# A nanobody against the bacterial UPF0235 protein SMC1_03020

The starting design was a 124-residue nanobody modelled against SMC1_03020, a bacterial UPF0235 protein. Structures and outcomes alike came from prediction, so every effect on binding is presumably a reasonable estimate, but none was measured.

Target sequence: MRISVRVIPGSSRSDVEPGDPWRVHVHARPAEGKANEELLQILSRHFGVARSAVRILRGHASRSKTVEIGLEDTAMAEDTR

Starting design: DVQLVESGGGLVHPGGSLRLSCAASGRTSGIFLMGWFRQAPGKDREFVAAIFLEGGLTYYADSVQGRFTISRDNDKNSVYLQMNSLKPEDTAVYYCAARWRGPNLPGGPGRLYWGRGTQVTVSS

Modelled complex:
Amino acid sequence: MRISVRVIPGSSRSDVEPGDPWRVHVHARPAEGKANEELLQILSRHFGVARSAVRILRGHASRSKTVEIGLEDTAMAEDTR
Amino acid sequence: DVQLVESGGGLVHPGGSLRLSCAASGRTSGIFLMGWFRQAPGKDREFVAAIFLEGGLTYYADSVQGRFTISRDNDKNSVYLQMNSLKPEDTAVYYCAARWRGPNLPGGPGRLYWGRGTQVTVSS
């Protein structure tokens, strides 16, 4: 699953606002270079998937990103087949 | 504690249509996202479509965008996949999936539930 994301840096809280685009508030400031990792941690927790199931496809250096969510991955996945 | 039951699969000619249904039962109040995956013989399971149960946001794989429509019926705890303009490449077992999150474990991983699957075959 691919979502469009707008990163809002320098926030006092981590927050996820679903939409088109998703608005994701991160603590990291733009100059710190940690915003991408924080974004991916926030999204993996929100969807309940492993961190490796969330990756940036486009916009690594931009506040506007395309992110892929591997919805069939989880830390506690159950496969009924 | 969540059961998913798919229905509506079958055999259709290319260009035809099918509507898949998935009914959820059990502890459904924790489900926040439902969707469809498919698996063709010899291939990995792939994402098809998903819908957020609150707010109704929808997402589609590129290969089905504009041909498939996911929808929900909250009264029946059900989601539907309307499949139009079907192609032989759409032939697969279609699985319903639901993501559930527990209210008492902040930051814990969510649970993923799968249905048994329903066969869709697009052939002359």

Numbering runs sequentially along each chain, without an antibody scheme. From CDR1, Phe32 and Leu33 lay against the target's helical Phe47, with Leu33 also reaching target Leu71. In CDR2, Phe52, Leu57 and Tyr59 covered the target's Trp22, its Pro18–Gly19 loop and its first strand. CDR3 hydrogen-bonded to the target backbone through Arg99 and Arg101. The binder's framework residues Phe37, Phe47 and Trp114 added packing around target Met1, Leu71 and Glu72.

## R111K

With R111K, the binder was predicted to bind the target about as tightly. Arg111 in CDR3 had no consistent contact, and lysine only grazed target Glu78. The edit preserved the positive charge, and the starting design remained the incumbent.

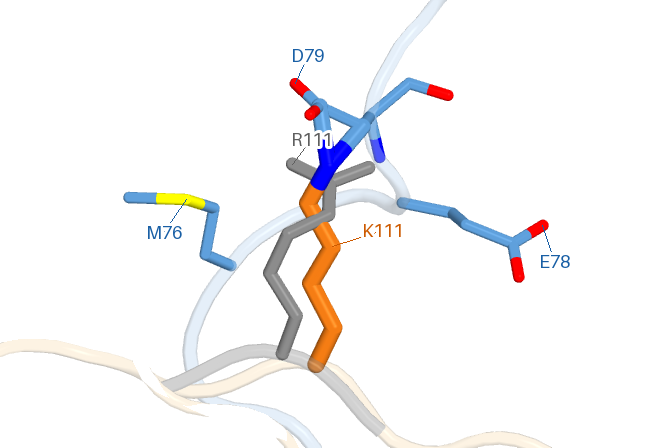
R111K near target Met76, Glu78 and Asp79, with the old side chain gray, the new one orange and target residues blue. Throughout, dashed lines are the polar contacts of just the one model drawn; the text counts only contacts that most of the models share.

## F32W and F52D

When introduced together, F32W and F52D had little effect on predicted binding. Trp32 in CDR1 kept the contact with target Phe47 and added His46. Asp52 in CDR2 gave up packing on target Trp22 and Phe47, merely brushing Pro18, and the binder shifted. A gain may have offset a loss, but neither edit was kept.

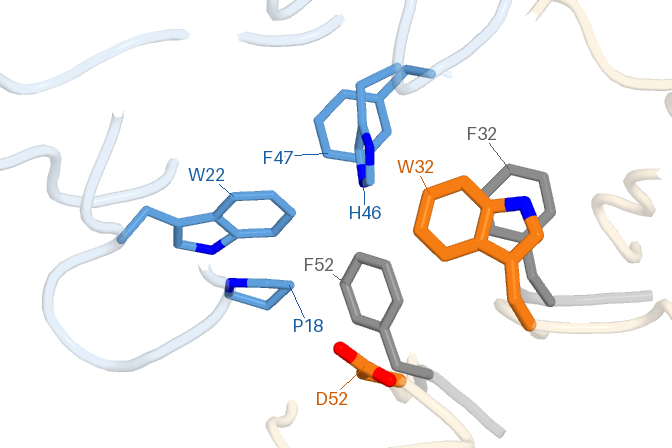
F32W and F52D with target Pro18, Trp22, His46 and Phe47.

## L57K and Y59H

The binder was altered by L57K and Y59H, and its predicted grip loosened. In the incumbent, Leu57 rested on target Pro18 and Gly19, while Tyr59 covered Met1 and Ile3 and hydrogen-bonded to Trp22. The variant could not be placed reliably. A charge and a shorter, polar ring plausibly suited this largely nonpolar surface poorly.

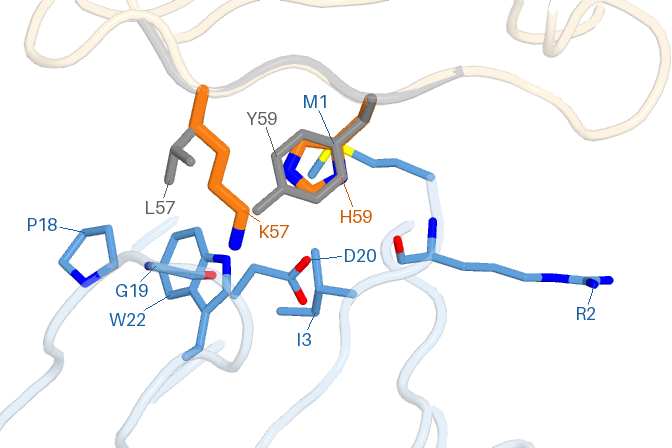
L57K and Y59H laid onto the earlier pose, near target Met1, Ile3, Pro18, Gly19 and Trp22.

## L57F and Y59K

With L57F and Y59K, the binder appeared in the model to bind less tightly, and its position was uncertain. Residue 57 stayed hydrophobic, but lysine removed the ring that had lain on target Met1 and Ile3. Losing Tyr59 was a likely cause, though the bulkier Phe57 could also have contributed.

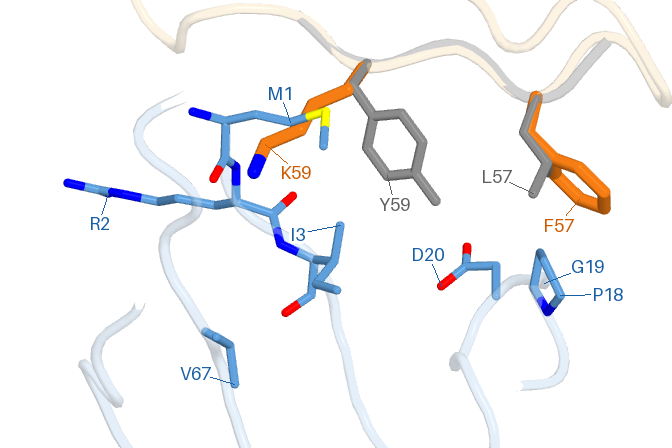
L57F and Y59K laid onto the earlier pose, near target Met1, Ile3, Pro18 and Gly19.

## F52V and R111K

Introducing F52V and R111K left predicted binding about the same. The short valine only skimmed target Pro18 and Trp22, the binder settled differently, and Lys111 found no lasting partner. A large ring at position 52 seemed dispensable, but the incumbent stood.

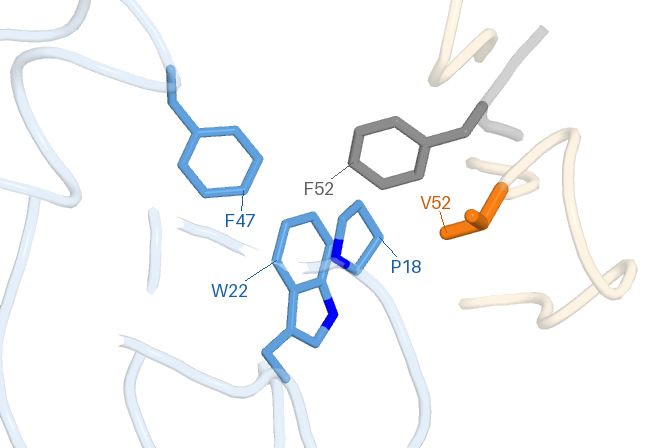
F52V with target Pro18, Trp22 and Phe47.

## R99W

The binder was altered by R99W, which loosened its modelled grip. Arg99 in CDR3 had hydrogen-bonded to the backbone of target Phe47, Gly48 and Leu71, and the variant had no dependable placement. The broad, rigid indole probably could neither fit this space nor reproduce those bonds.

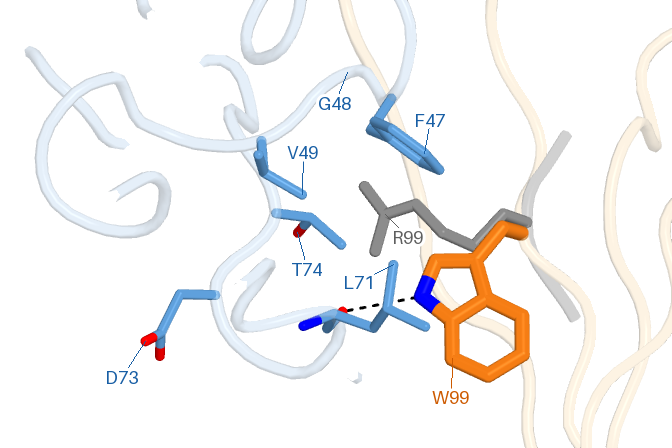
R99W with target Phe47, Gly48, Val49 and Leu71.

## F52L and Y113T

With F52L and Y113T, the binder was expected to bind about as tightly. Leu52 retained packing on target Trp22 but not Phe47, and CDR3 position 113 had no stable contact with either side chain. The binder moved, and its Arg101 lost the bond to the backbone of target His46. The pair was not adopted.

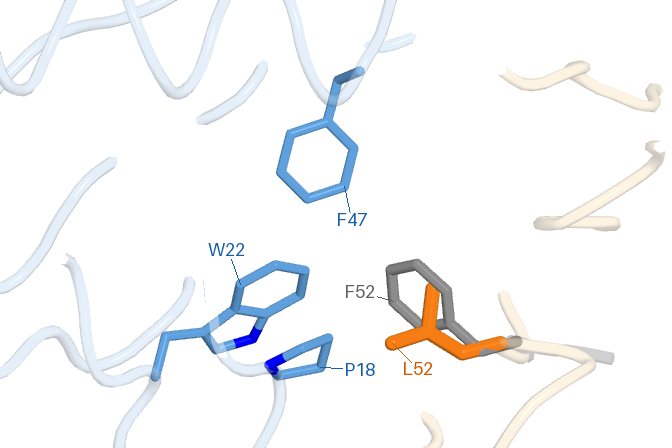
F52L with target Pro18, Trp22 and Phe47.

## L33T and Y59F

When introduced into this binder, L33T and Y59F impaired predicted binding and left its placement unresolved. Threonine offered less hydrophobic surface where Leu33 had met target Phe47 and Leu71. Phenylalanine kept the ring at 59 but lacked the hydroxyl for bonding to target Trp22. Either loss could have been responsible.

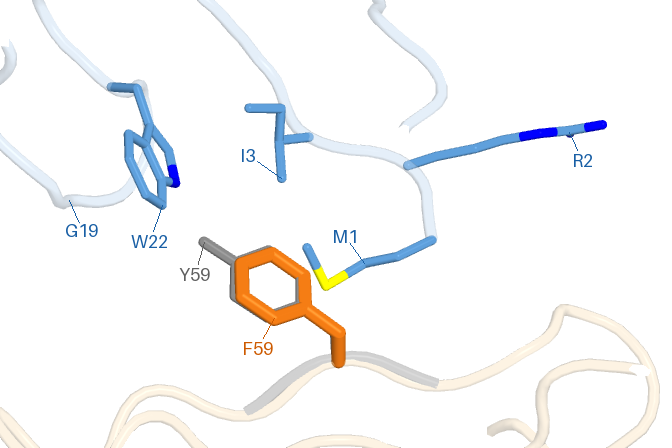
Y59F laid onto the earlier pose, near target Met1, Ile3 and Trp22.

## L57M

The binder was altered by L57M, and its predicted grip stayed much as it was. Methionine preserved the contacts with target Pro18 and Gly19 and also reached Trp22. A flexible nonpolar chain appeared to serve as well as leucine, which was retained.

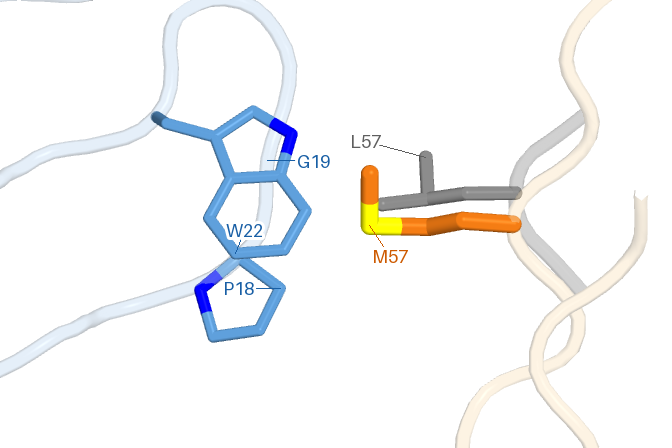
L57M with target Pro18, Gly19 and Trp22.

## F52L and R99Y

With F52L and R99Y, the binder was predicted to bind more tightly, and this variant became the incumbent. Tyr99 traded arginine's backbone bonds for packing on target Phe47, while Leu52 sat against target Pro18 and Trp22. As the binder shifted, Phe32 gained target His46, Leu33 gained Met1 and Leu57 gained Asp20. Binder Phe37 lost target Glu72, and Arg101 lost its bond to target His46.

Tyrosine's narrower ring may have fitted where tryptophan's had not. F52L had been neutral alongside Y113T, which pointed toward Tyr99, but neither edit was tested alone.

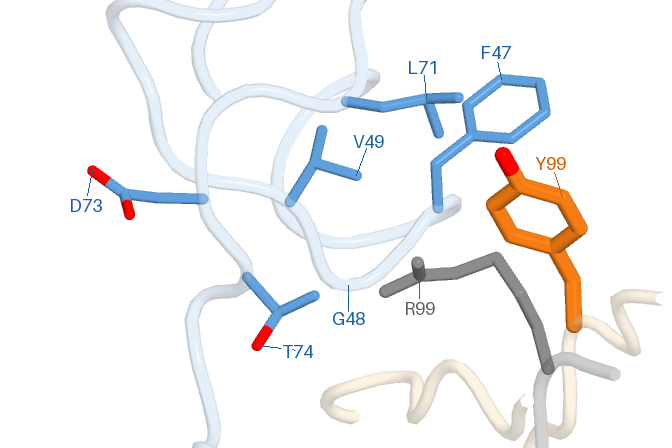
R99Y with target Phe47, Gly48, Val49 and Leu71.

## F32L and G108F

Introducing F32L and G108F impaired binding in the model. Leu32 lost the ring's contacts with target His46 and Phe47 and barely reached Pro18. In CDR3, Gly108 had grazed target Arg45, but Phe108 found no regular partner. The binder shifted, separating Leu52 from target Trp22 and breaking Gly110's backbone bond to target Arg45. A new salt bridge from binder Asp62 to target Arg2 and restored Phe37 packing on target Glu72 apparently did not compensate.

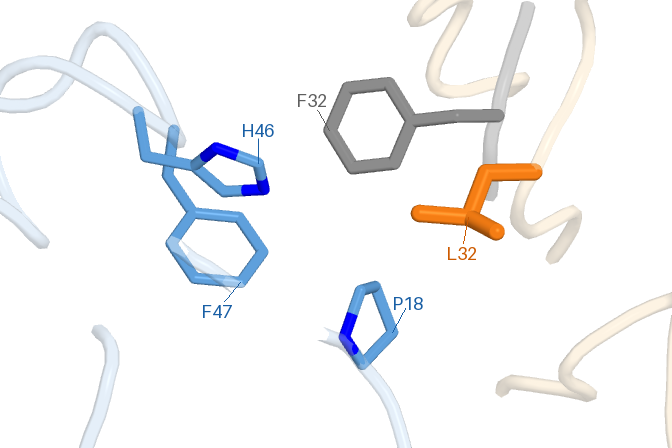
F32L with target Pro18, His46 and Phe47.

## Y99D and R111S

The binder was altered by Y99D and R111S, and its predicted grip loosened greatly, with no trustworthy pose. The edits removed Tyr99's packing on target Phe47 and the contact Arg111 now made with target Met76. Both side chains became shorter, and aspartate would probably have been unwelcome near a phenyl ring and backbone carbonyls.

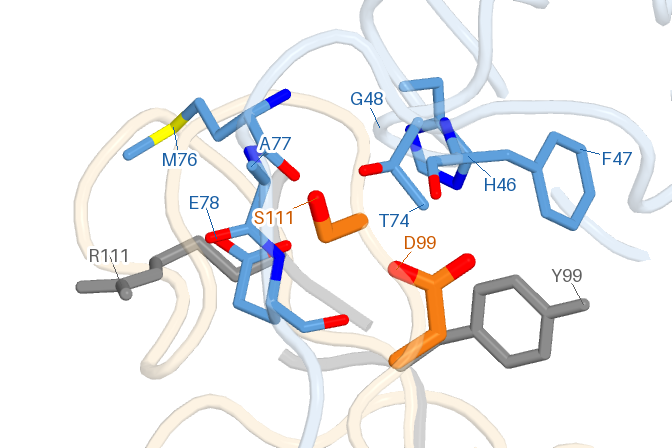
Y99D and R111S laid onto the earlier pose, near target Phe47, Gly48, Met76 and Glu78.

## L33G and G110L

With L33G and G110L, the binder was expected to bind far less tightly and could not be positioned with confidence. Glycine removed the side chain that had touched target Met1 and Phe47. Leucine added bulk where Gly110 had hydrogen-bonded, backbone to backbone, with target Arg45. A cavity, a distorted CDR3 or both could explain the result.

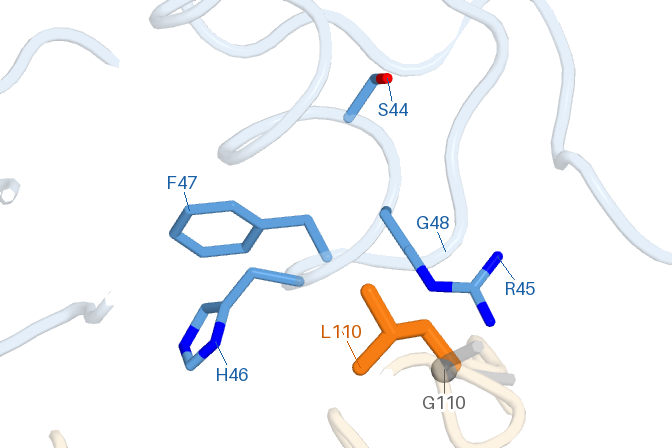
G110L laid onto the earlier pose, near target Arg45, His46, Phe47 and Gly48.

## L112N

When introduced into this binder, L112N greatly improved predicted binding and was carried forward. Leu112 in CDR3 had only brushed target Leu71 and Glu78. Asparagine hydrogen-bonded to the backbone of target Gly48, and its own backbone paired with that of target Glu78. Tyr99 exchanged packing on target Phe47 for a bond to the Leu71 backbone, while binder Phe37 and Arg45 gained contact with target Glu72.

The amide probably satisfied exposed backbone groups at the end of the target's helix, which leucine's side chain could not do.

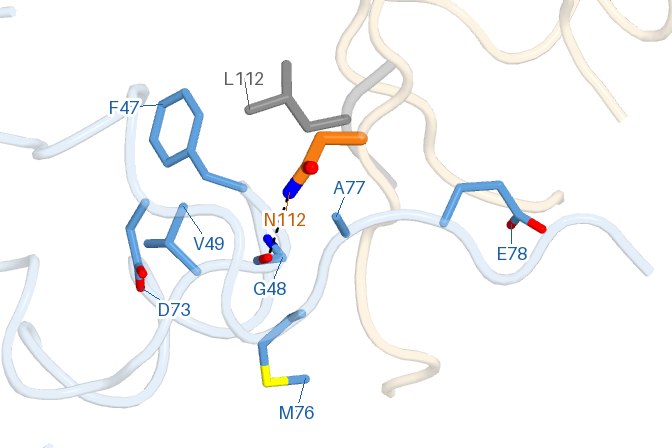
L112N with target Phe47, Gly48, Ala77 and Glu78.

## G102P and P109L

The binder was altered in CDR3 by G102P and P109L, and its modelled grip was essentially unchanged. Position 102 stayed clear of the target, and Leu109 lay against target Arg45 as proline had. These residues gained no new partner, and the incumbent stayed.

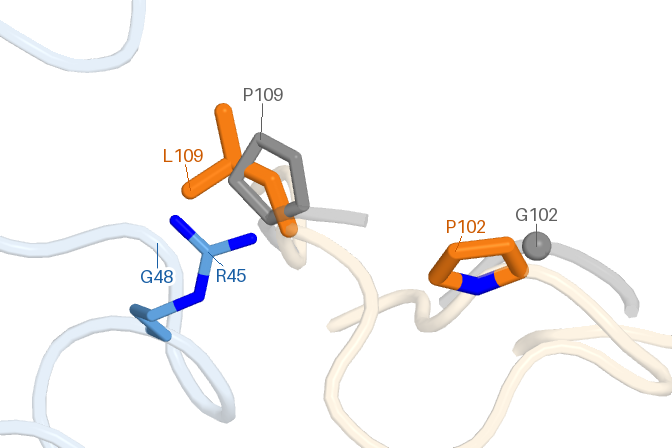
G102P and P109L with target Arg45 and Gly48.

## W100K and P109L

With W100K and P109L, the binder was predicted to bind more tightly, giving a new incumbent. Leu109 now reached target Met76 as well as Arg45. Lys100 lightly touched target His46, where tryptophan had made no persistent contact. Tyr99 regained packing on target Phe47, and Asn112 added a bond to that residue's backbone. CDR3 seemed to have settled more closely, but since P109L had been neutral with G102P, the gain could not be assigned to leucine alone.

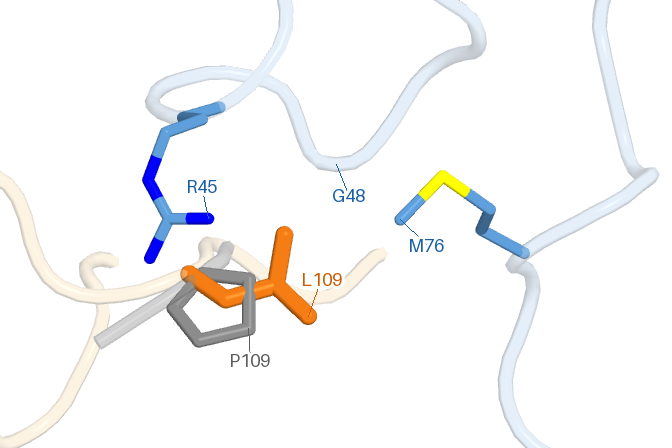
P109L with target Arg45, Gly48 and Met76.

## R111K and N112Q

Introducing R111K and N112Q had little effect on computed binding, and neither was kept. Arg111 had by now formed a salt bridge with target Glu78, which lysine scarcely touched. Gln112 maintained the bonds to the backbone of target Phe47 and Gly48 and added Asp73, but lost packing on Ala77. Either amide seemed able to serve this site.

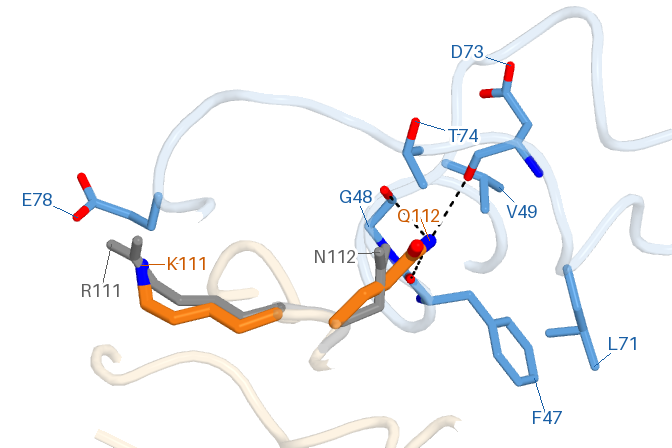
R111K and N112Q with target Phe47, Gly48, Asp73 and Glu78.

## F32R

The binder was altered by F32R, and its predicted grip loosened sharply. Phe32 had nestled among target Trp22, His46 and Phe47. Arginine packed against and hydrogen-bonded to His46 but abandoned the other rings. The binder shifted, with Tyr99 losing target Phe47 and Trp114 losing target Thr74. A polar bond was apparently a poor replacement for aromatic packing.

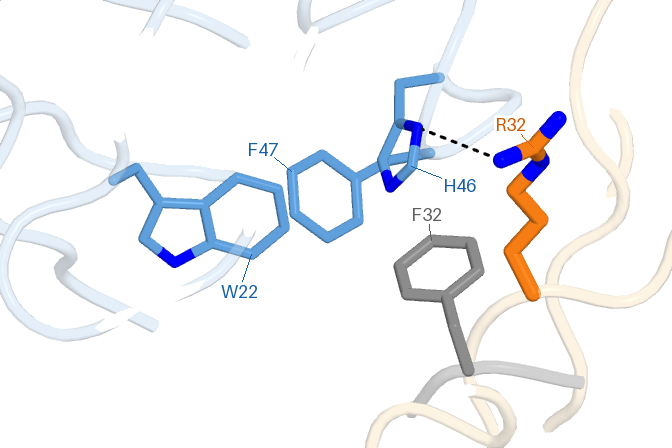
F32R with target Trp22, His46 and Phe47.

## The resulting design and what the target wants

The best design carried F52L, R99Y, W100K, P109L and L112N. It was predicted to bind far better than the start, with a confidently modelled interface.

Final design: DVQLVESGGGLVHPGGSLRLSCAASGRTSGIFLMGWFRQAPGKDREFVAAILLEGGLTYYADSVQGRFTISRDNDKNSVYLQMNSLKPEDTAVYYCAAYKRGPNLPGGLGRNYWGRGTQVTVSS

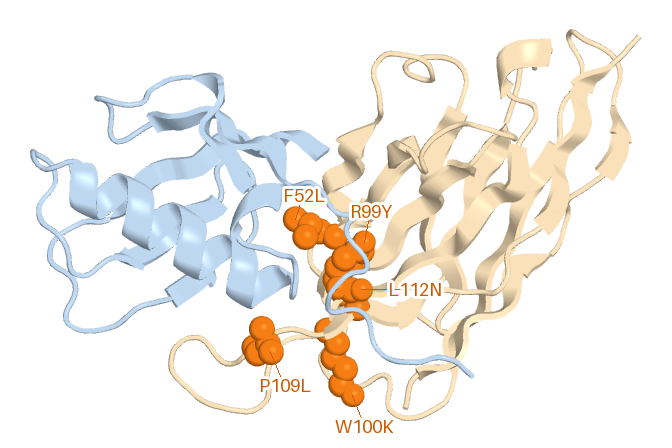
The whole final complex, with the target pale blue, the binder pale orange and side chains that differ from the start as orange spheres.

The predictions favored a hydrophobic face with hydrogen bonds to the target backbone beside it. Binder position 32 suited an aromatic ring against target Trp22, His46 and Phe47. Leu33 and Tyr59 looked worth preserving over target Met1, Ile3 and Leu71, although they were only ever changed in pairs of edits. Position 52 was permissive, and 57 accepted leucine or methionine.

In CDR3, the models favored tyrosine at 99, combining packing with a backbone bond, and an amide at 112 facing the backbone of target Phe47 and Gly48. L112N was the clearest gain from a single edit. Lys100 and Leu109 were favored together, with Gly110 lying close to target Arg45, while the Arg111 salt bridge seemed optional.

The predictions argued most directly against arginine at 32 and tryptophan at 99. Paired edits also cautioned against aspartate at 99, shrinking Leu33, replacing Tyr59, and adding bulk at Gly108 or Gly110.